User: A lone tryptophan sits in a loop at the binding site of this target, an HTH arsR-type domain-containing protein from Methanobacterium.

Target: MLSEILGDYPRVRVIEILITHPWSEYTKKDLSEASGISRRTLYTLLDELETYQIIKPTRKIGSAQLYTLNQESKTTHALMTFQKELAEIEISKQLSGEDDLHEGESVISSSIKKVA

Starting 77-residue minibinder: QISFEEAVKILRKYVKELIEENKKKFGLKGFPVWELALLIARRAKKKGYSEEEAKEIAKKVLDYYLKNPKEFEKLLQ

Computed backbone of the complex, before any changes:
């Protein structure tokens, strides 16, 4: 949904993963694999996301830093509210009994589902 | 009219399958919350509820999640 509206950019893919899986903790490797972007590109992006209070560090396992959605920030709340409004629209479209179910579901999920 | 409690029972039935599918495709724990809301809306229509009733229960699930994300996760365990 976000990538469809905002464009298929690395930062949009990472944001979409975070707000749709808010209870998960991630290493950089996890986010790289889930988003399909390199860890080098992700390094700069994560710094920006932390600056804007979208992610936060949680704990370390060995030398690996874990990150999660910063659910306490107004920035994150605005993103989650926006996602909720998009989801309500998409649900209404798919319930109408039109072709949107196949096309919409495929388009919305395809970019984030292709990570393994 | 489908209640929130009934919606939670339905979600629990499908949650394990959705988690496994998401793990297989993305290597991620859990799954997109809006897919849970869509699932509930589709099940309500299958049970004979109106489209408006199906949208309403989907909205309630999303609203509950937005206000209570940690409690929502616990409800589905």
């Amino acid at each position: 949904m976000l990538s469809e509206i905002l464009g298929d950019y690395p930062r949009v893919r990472v944001i979409e993963i975070l707000i749709t899986h808010p209870w998960s903790e991630y290493t950089k490797k996890d986010l790289s694999e889930a988003s399909g972007i390199s860890r080098r590109t992700l390094y700069t992006l994560l710094d920006e996301l932390e600056t804007y209070q979208i992610i936060k560090p949680t704990r370390k396992i060995g030398s690996a830093q874990l990150y999660t959605l910063n659910q306490e920030s107004k920035t994150t709340h605005a993103l989650m509210t926006f996602q909720k409004e998009l989801a309500e629209i998409e649900i209404s479209k798919q319930l109408s009994g039109e072709d949107d179910l196949h096309e919409g579901e495929s388009v919305i999920s395809s970019s984030i589902k292709k990570v393994a | 009219q489908i209640s929130f409690e009934e919606a939670v029972k339905i979600l629990r039935k499908y949650v394990k399958e959705l988690i496994e599918e998401n793990k297989k495709k993305f290597g991620l724990k859990g799954f997109p919350v809006w897919e849970l809301a869509l699932l509930i809306a589709r099940r309500a229509k299958k049970k004979g509820y109106s489209e408006e009733e199906a949208k309403e229960i989907a909205k309630k699930v999303l609203d509950y999640y937005l206000k209570n994300p940690k409690e929502f996760e616990k409800l589905l365990q």

How do they meet?

Advisor: Every structure and change in binding here is computed rather than measured. The binder spans the target's His21–Trp23 loop and a helical stretch from His77 to Leu95.

User: What does Gly30→Asp in the binder do to the strength of the complex?

Advisor: Nothing notable is predicted. The loop glycine grazes the target's His21 and Trp23, whereas aspartate hydrogen-bonds to His21 and the Trp23 backbone. Binder Lys29 loses its backbone bond to target Ser24, perhaps cancelling the gain. The start remains the parent sequence.

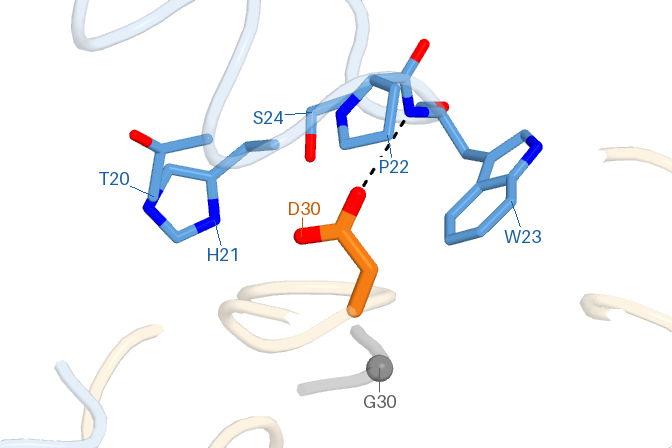
Gly30→Asp near His21 and Trp23, with the old side chain gray, the new orange and target residues blue. Dashes in these pictures mark polar contacts in a single prediction; the text follows the consensus of the predictions, so the two can differ.

User: Does Pro32→Ser + Ala41→Asp + Glu73→Gln weaken or strengthen the association?

Advisor: It greatly weakens the predicted association, leaving no reliable pose. Originally, Pro32 meets the target's Thr20 and His21, Ala41 its Leu95, and Glu73 its Trp23. A charge against leucine could be costly, but no mutation is isolated.

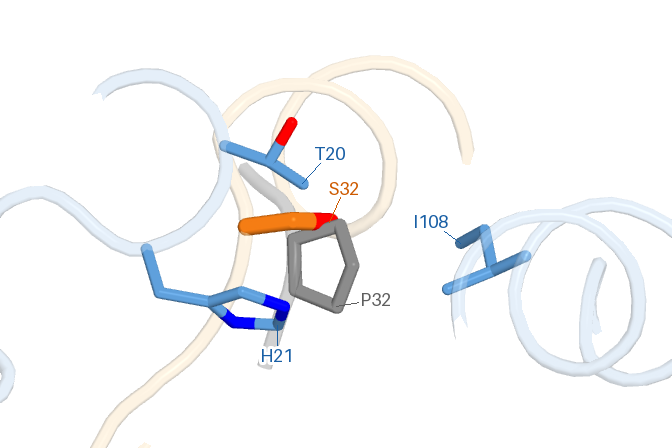
Pro32→Ser near target Thr20 and His21.

User: Does Lys46→Arg retain, exceed or fall short of the parent's binding?

Advisor: It retains predicted binding and is not adopted. This helix 2 lysine has no steady partner, while arginine forms a salt bridge with target Asp100, possibly too exposed to add much.

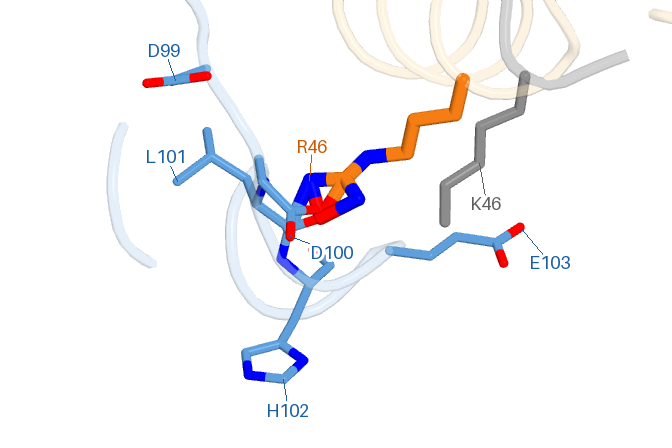
Lys46→Arg near target Asp99 and Asp100.

User: Does Phe26→Val still hold onto the target as well?

Advisor: Yes, about as well in the prediction, so the parent stays. The loop phenylalanine rests on target Ile112 and Lys113, while valine only brushes Ala34 and Ala116. New contacts from binder Val33 to target Thr20 and Pro22 may compensate.

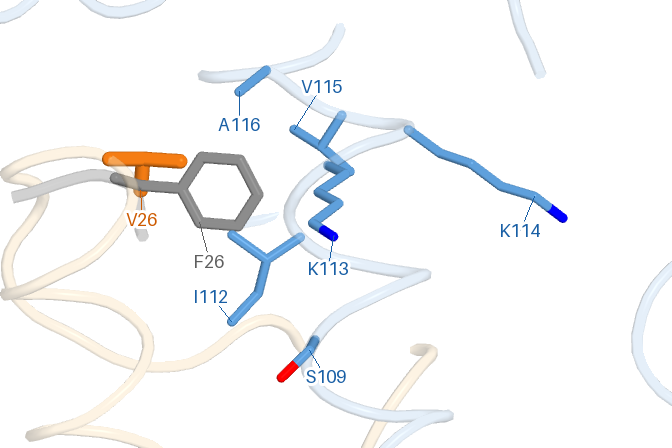
Phe26→Val near target Ile112, Lys113 and Ala116.

User: Is binding gained or reduced with Ala41→Leu + Leu66→Ser + Pro69→Arg?

Advisor: Predicted binding is sharply reduced, with no trustworthy pose. In the parent, Ala41 meets the target's Leu95, Leu66 covers its His77, Met80, Thr81 and Lys84, and Pro69 skims its Gln71. Crowding or lost hydrophobic packing could each contribute.

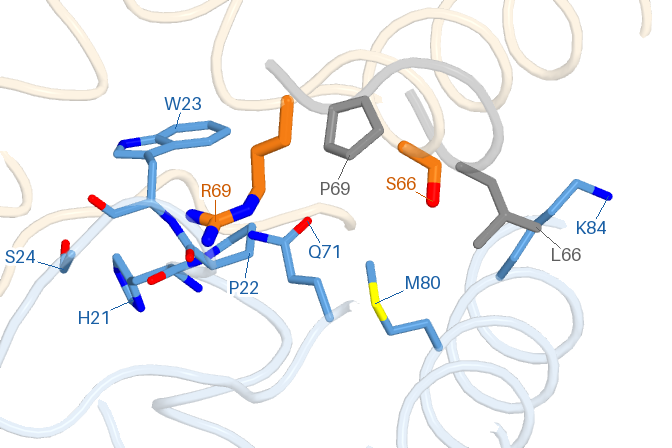
Leu66→Ser + Pro69→Arg, laid onto the earlier pose, near target Trp23, Gln71 and Met80.

User: What is the expected outcome of Gly30→Asp + Val33→Pro + Leu39→Met?

Advisor: Likely improved binding, and this becomes the parent sequence. In helix 2, Val33 only grazes target Thr20 and Trp23, whereas proline settles against Pro22 and Trp23, a pairing that suits its rigid ring. Asp30 scarcely reaches target His21, and position 39 stays out of contact. The pose shifts, bringing binder Leu38 and Lys55 against target Leu95. Proline is a plausible contributor, but this round does not isolate it.

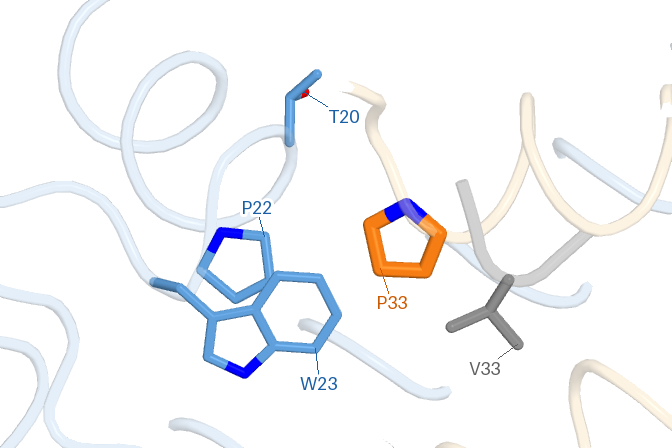
Val33→Pro near target Thr20, Pro22 and Trp23.

User: What does Lys67→Glu do to the complex?

Advisor: It is predicted to weaken it. Neither loop residue steadily touches the target, so direct contacts offer no explanation. Elsewhere, binder Lys55 loses a hydrogen bond to target Ser96, and binder Asp63 leaves target Lys84.

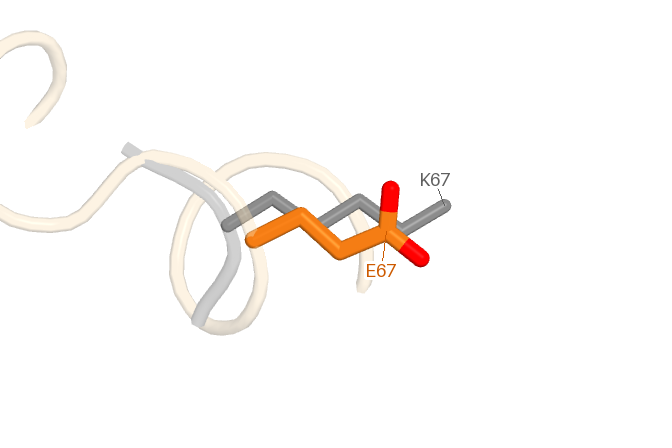
Lys67→Glu, with no target residue close enough to draw.

User: Does Leu66→Val weaken or strengthen the association?

Advisor: It strengthens the modelled association and is carried forward. In helix 3, leucine lies against target His77, Met80 and Thr81, while valine meets Met80 and Lys84 in a shifted pose. A shorter hydrophobic side chain may let the helices seat better.

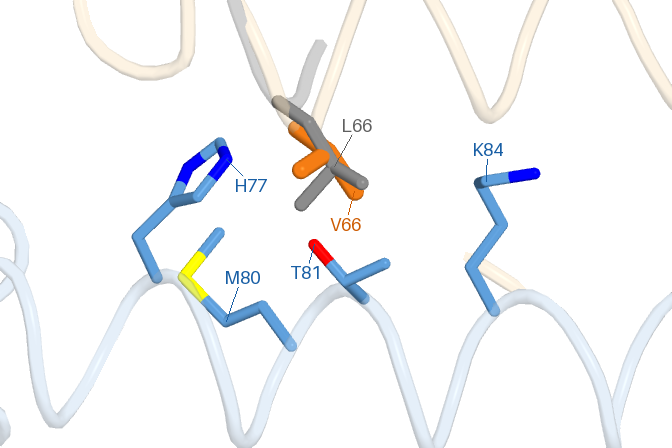
Leu66→Val near target His77, Met80, Thr81 and Lys84.

User: Does Lys45→Met + Lys60→Asn + Leu75→Ile match, exceed or fall short of this parent?

Advisor: Its predicted binding falls short. Lys45, in helix 2, hydrogen-bonds to the backbone of target Leu95. Methionine cannot donate that bond and instead leans on Leu95 and Glu98. Binder positions 60 and 75 make no steady contact either way, though indirect effects remain possible.

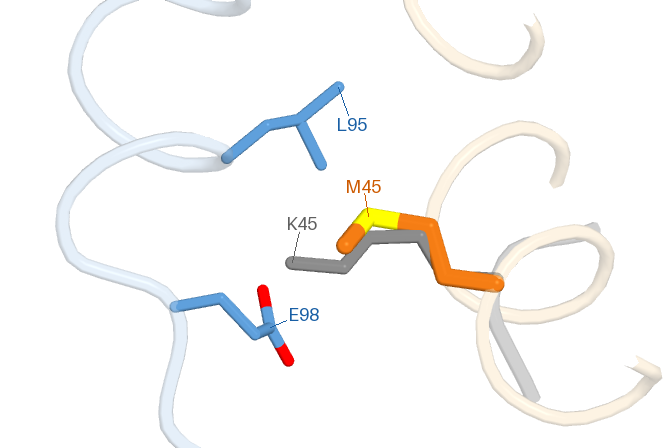
Lys45→Met near target Leu95 and Glu98, with the old binder laid onto the new pose.

User: Does Leu38→Val + Ala41→Val + Tyr65→Val hold on as well as before?

Advisor: No, it is predicted to hold far less well, and its placement is uncertain. Leu38 normally covers the target's Ile91, Gln94 and Leu95, Ala41 adjoins that leucine, and Tyr65 bridges its Pro22, Trp23 and Met80. The valines may fit poorly, and their branching generally disfavors helices.

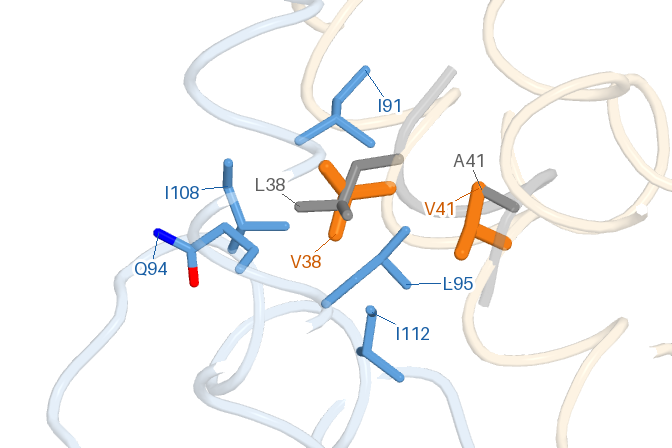
Leu38→Val + Ala41→Val near target Ile91, Gln94 and Leu95.

User: Is binding gained or reduced with Leu38→Lys + Lys45→Thr + Tyr65→Phe?

Advisor: Greatly reduced, by prediction. As the pose shifts, Lys38 forms a salt bridge with target Glu90 but gives up leucine's contact with Leu95. Thr45 loses the bond to the Leu95 backbone, while Phe65 keeps tyrosine's partners. A loosened grip on Leu95 is one possible cause.

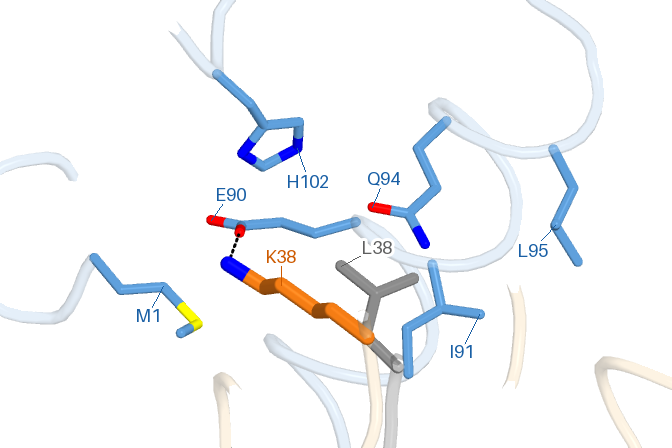
Leu38→Lys near target Glu90, Ile91 and Leu95.

User: What should be expected from Lys29→Phe + Lys59→Tyr + Lys70→Asn?

Advisor: Binding is likely to be severely impaired. Loop position 29 leaves the target's Trp23, Tyr59 keeps lysine's contact with its Glu88, and position 70 trades a salt bridge with its Glu72 for a hydrogen bond to Gln71. The pose shifts and binder Pro33 disengages from the tryptophan loop, so several losses may combine.

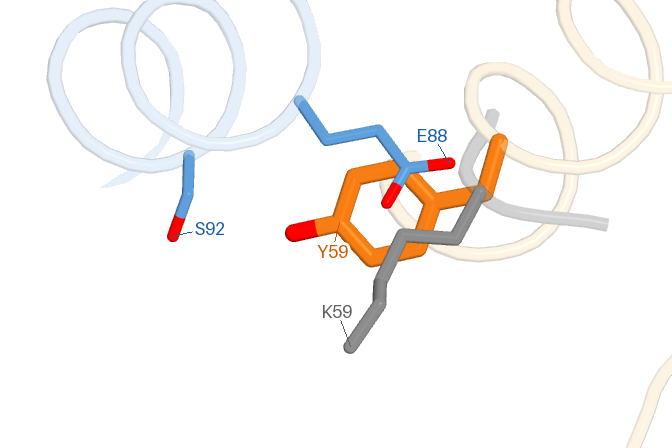
Lys59→Tyr near target Glu88 and Ser92.

User: How does Pro69→Val affect the strength of the complex?

Advisor: It lowers the computed strength. This helix 4 proline only skims target Trp23, Gln71 and Met80. Valine presses against them and Pro22, and its backbone hydrogen-bonds to Trp23. Those gains do not explain the decline, so proline's rigidity may matter more.

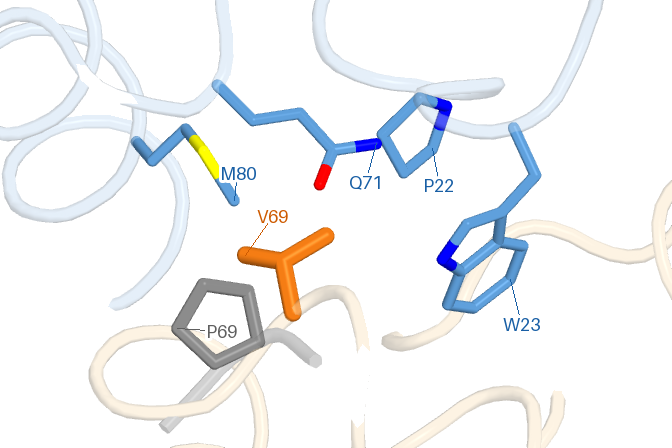
Pro69→Val near target Pro22, Trp23, Gln71 and Met80.

User: Does Lys45→Met alone weaken or strengthen the association?

Advisor: It weakens it in the prediction. Methionine still touches target Leu95, but the bond to its backbone disappears and the pose shifts. Together with the earlier methionine and threonine variants, this suggests the position needs lysine's long reach and charged, hydrogen-bonding tip.

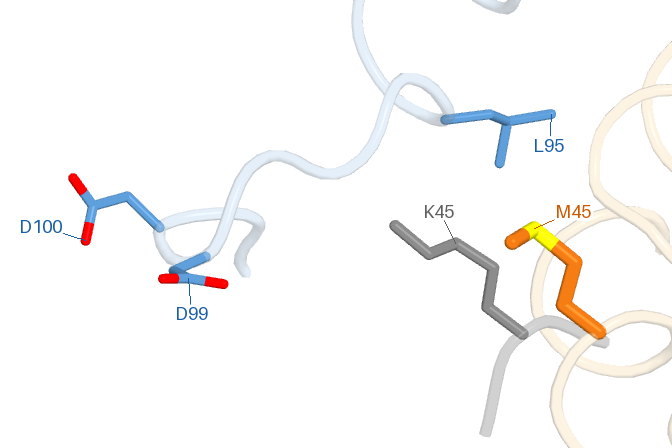
Lys45→Met near target Leu95, Asp99 and Asp100.

User: Does Lys29→Asn + Lys70→His + Glu73→Phe retain, exceed or fall short of the parent's binding?

Advisor: It is expected to fall short. Positions 29 and 73 still meet the target's Trp23, but His70 merely brushes its Gln71, losing the salt bridge to Glu72. Both variants replacing Lys70 lose that bridge and fare worse, although neither isolates it.

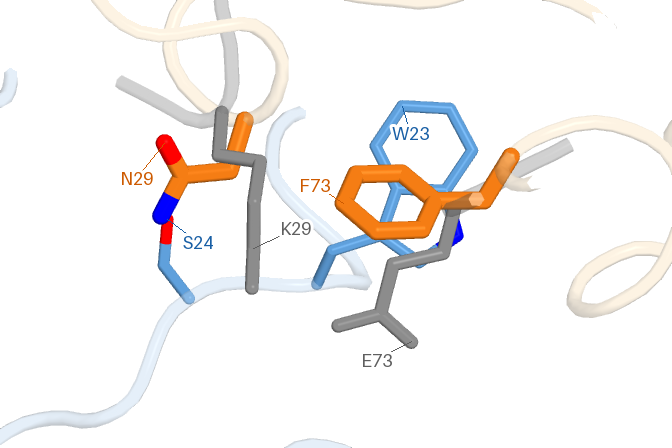
Lys29→Asn + Glu73→Phe near target Trp23 and Ser24.

User: Does Ala54→Tyr keep the same hold on the target?

Advisor: No, its modelled hold is far weaker. In helix 3, alanine hardly reaches target Leu95. Tyrosine lies against it, but binder Ala41 loses that contact, and binder Leu38 and Arg42 lose target Gln94. The bulky ring probably displaces neighbors that already fit.

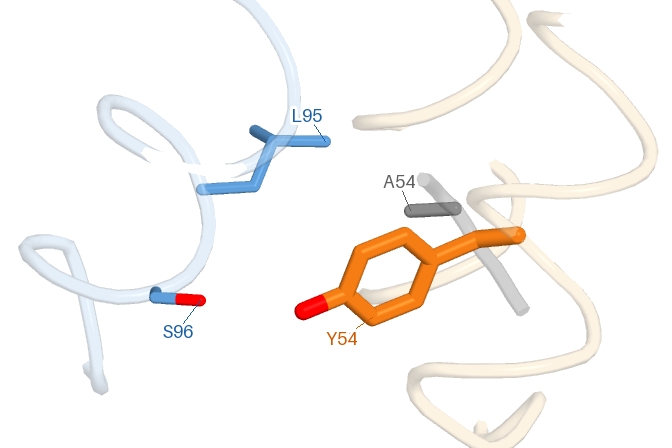
Ala54→Tyr near target Leu95 and Ser96.

User: Is binding gained or reduced with Leu76→Ala?

Advisor: Predicted binding drops steeply. Leu76, in helix 4, rests against target Trp23, whereas alanine makes no steady contact. This single mutation suggests that hydrophobic cover for the indole ring matters, though leucine may also support the binder's fold.

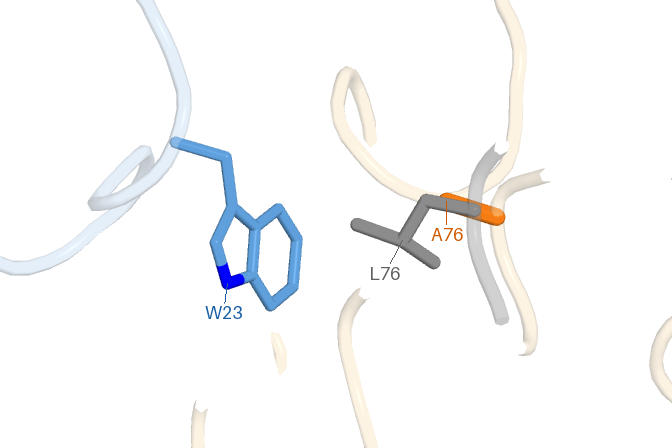
Leu76→Ala near target Trp23.

User: What is the expected outcome of Phe31→Ile + Glu51→Gln?

Advisor: Likely improved binding, and both mutations are kept. Loop position 31 goes from grazing target Trp23 to no steady contact. In helix 3, Glu51 touches target Leu95 and hydrogen-bonds to Ser96, while glutamine lies against Ser96 and Asp99. Binder Arg42 also gains contact with target Glu98. Removing a negative charge beside this acidic patch may help, but neither mutation is tested alone.

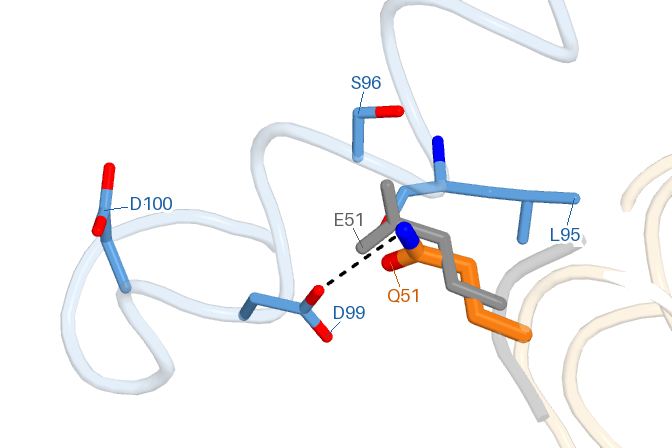
Glu51→Gln near target Leu95, Ser96 and Asp99.

User: Which design is best overall?

Advisor: The one carrying Gly30→Asp + Phe31→Ile + Val33→Pro + Leu39→Met + Glu51→Gln + Leu66→Val, which is predicted to bind far better than the start.

Final sequence: QISFEEAVKILRKYVKELIEENKKKFGLKDIPPWELALMIARRAKKKGYSQEEAKEIAKKVLDYYVKNPKEFEKLLQ

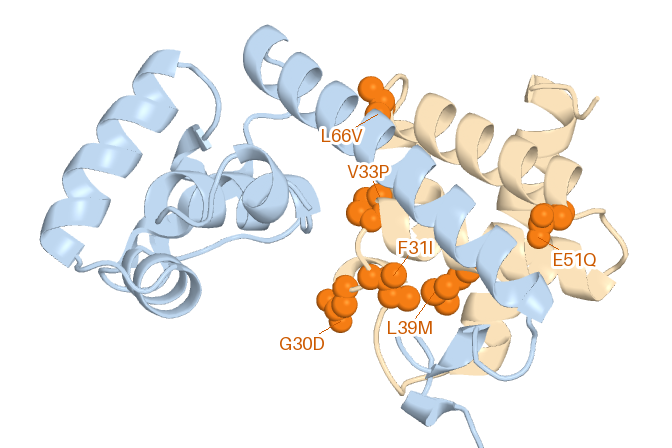
The final complex, target pale blue and binder pale orange, with side chains that differ from the start as orange spheres.

User: What does this target want from a binder?

Advisor: The predictions favor close packing around the target's Trp23 and Leu95. Binder Pro33, Tyr65, Phe72 and Leu76 surround the tryptophan with rings and hydrophobic bulk, while compact Val66 suits target Met80. At the other end, binder Leu38 and small Ala41 fit against Leu95.

They also favor long, positive side chains at the edges: Arg42 and Lys45 by the target's acidic Glu98 region, with Lys45 bonding to the Leu95 backbone, and probably Lys70 opposite its Glu72. Neutral glutamine appears to suit binder position 51.

In the binder, the predictions argue against bulk at 54, trimming Leu76, methionine at 45, glutamate at 67 and valine in place of Pro69. Extra contacts alone do not ensure better predicted binding, especially when they displace existing ones.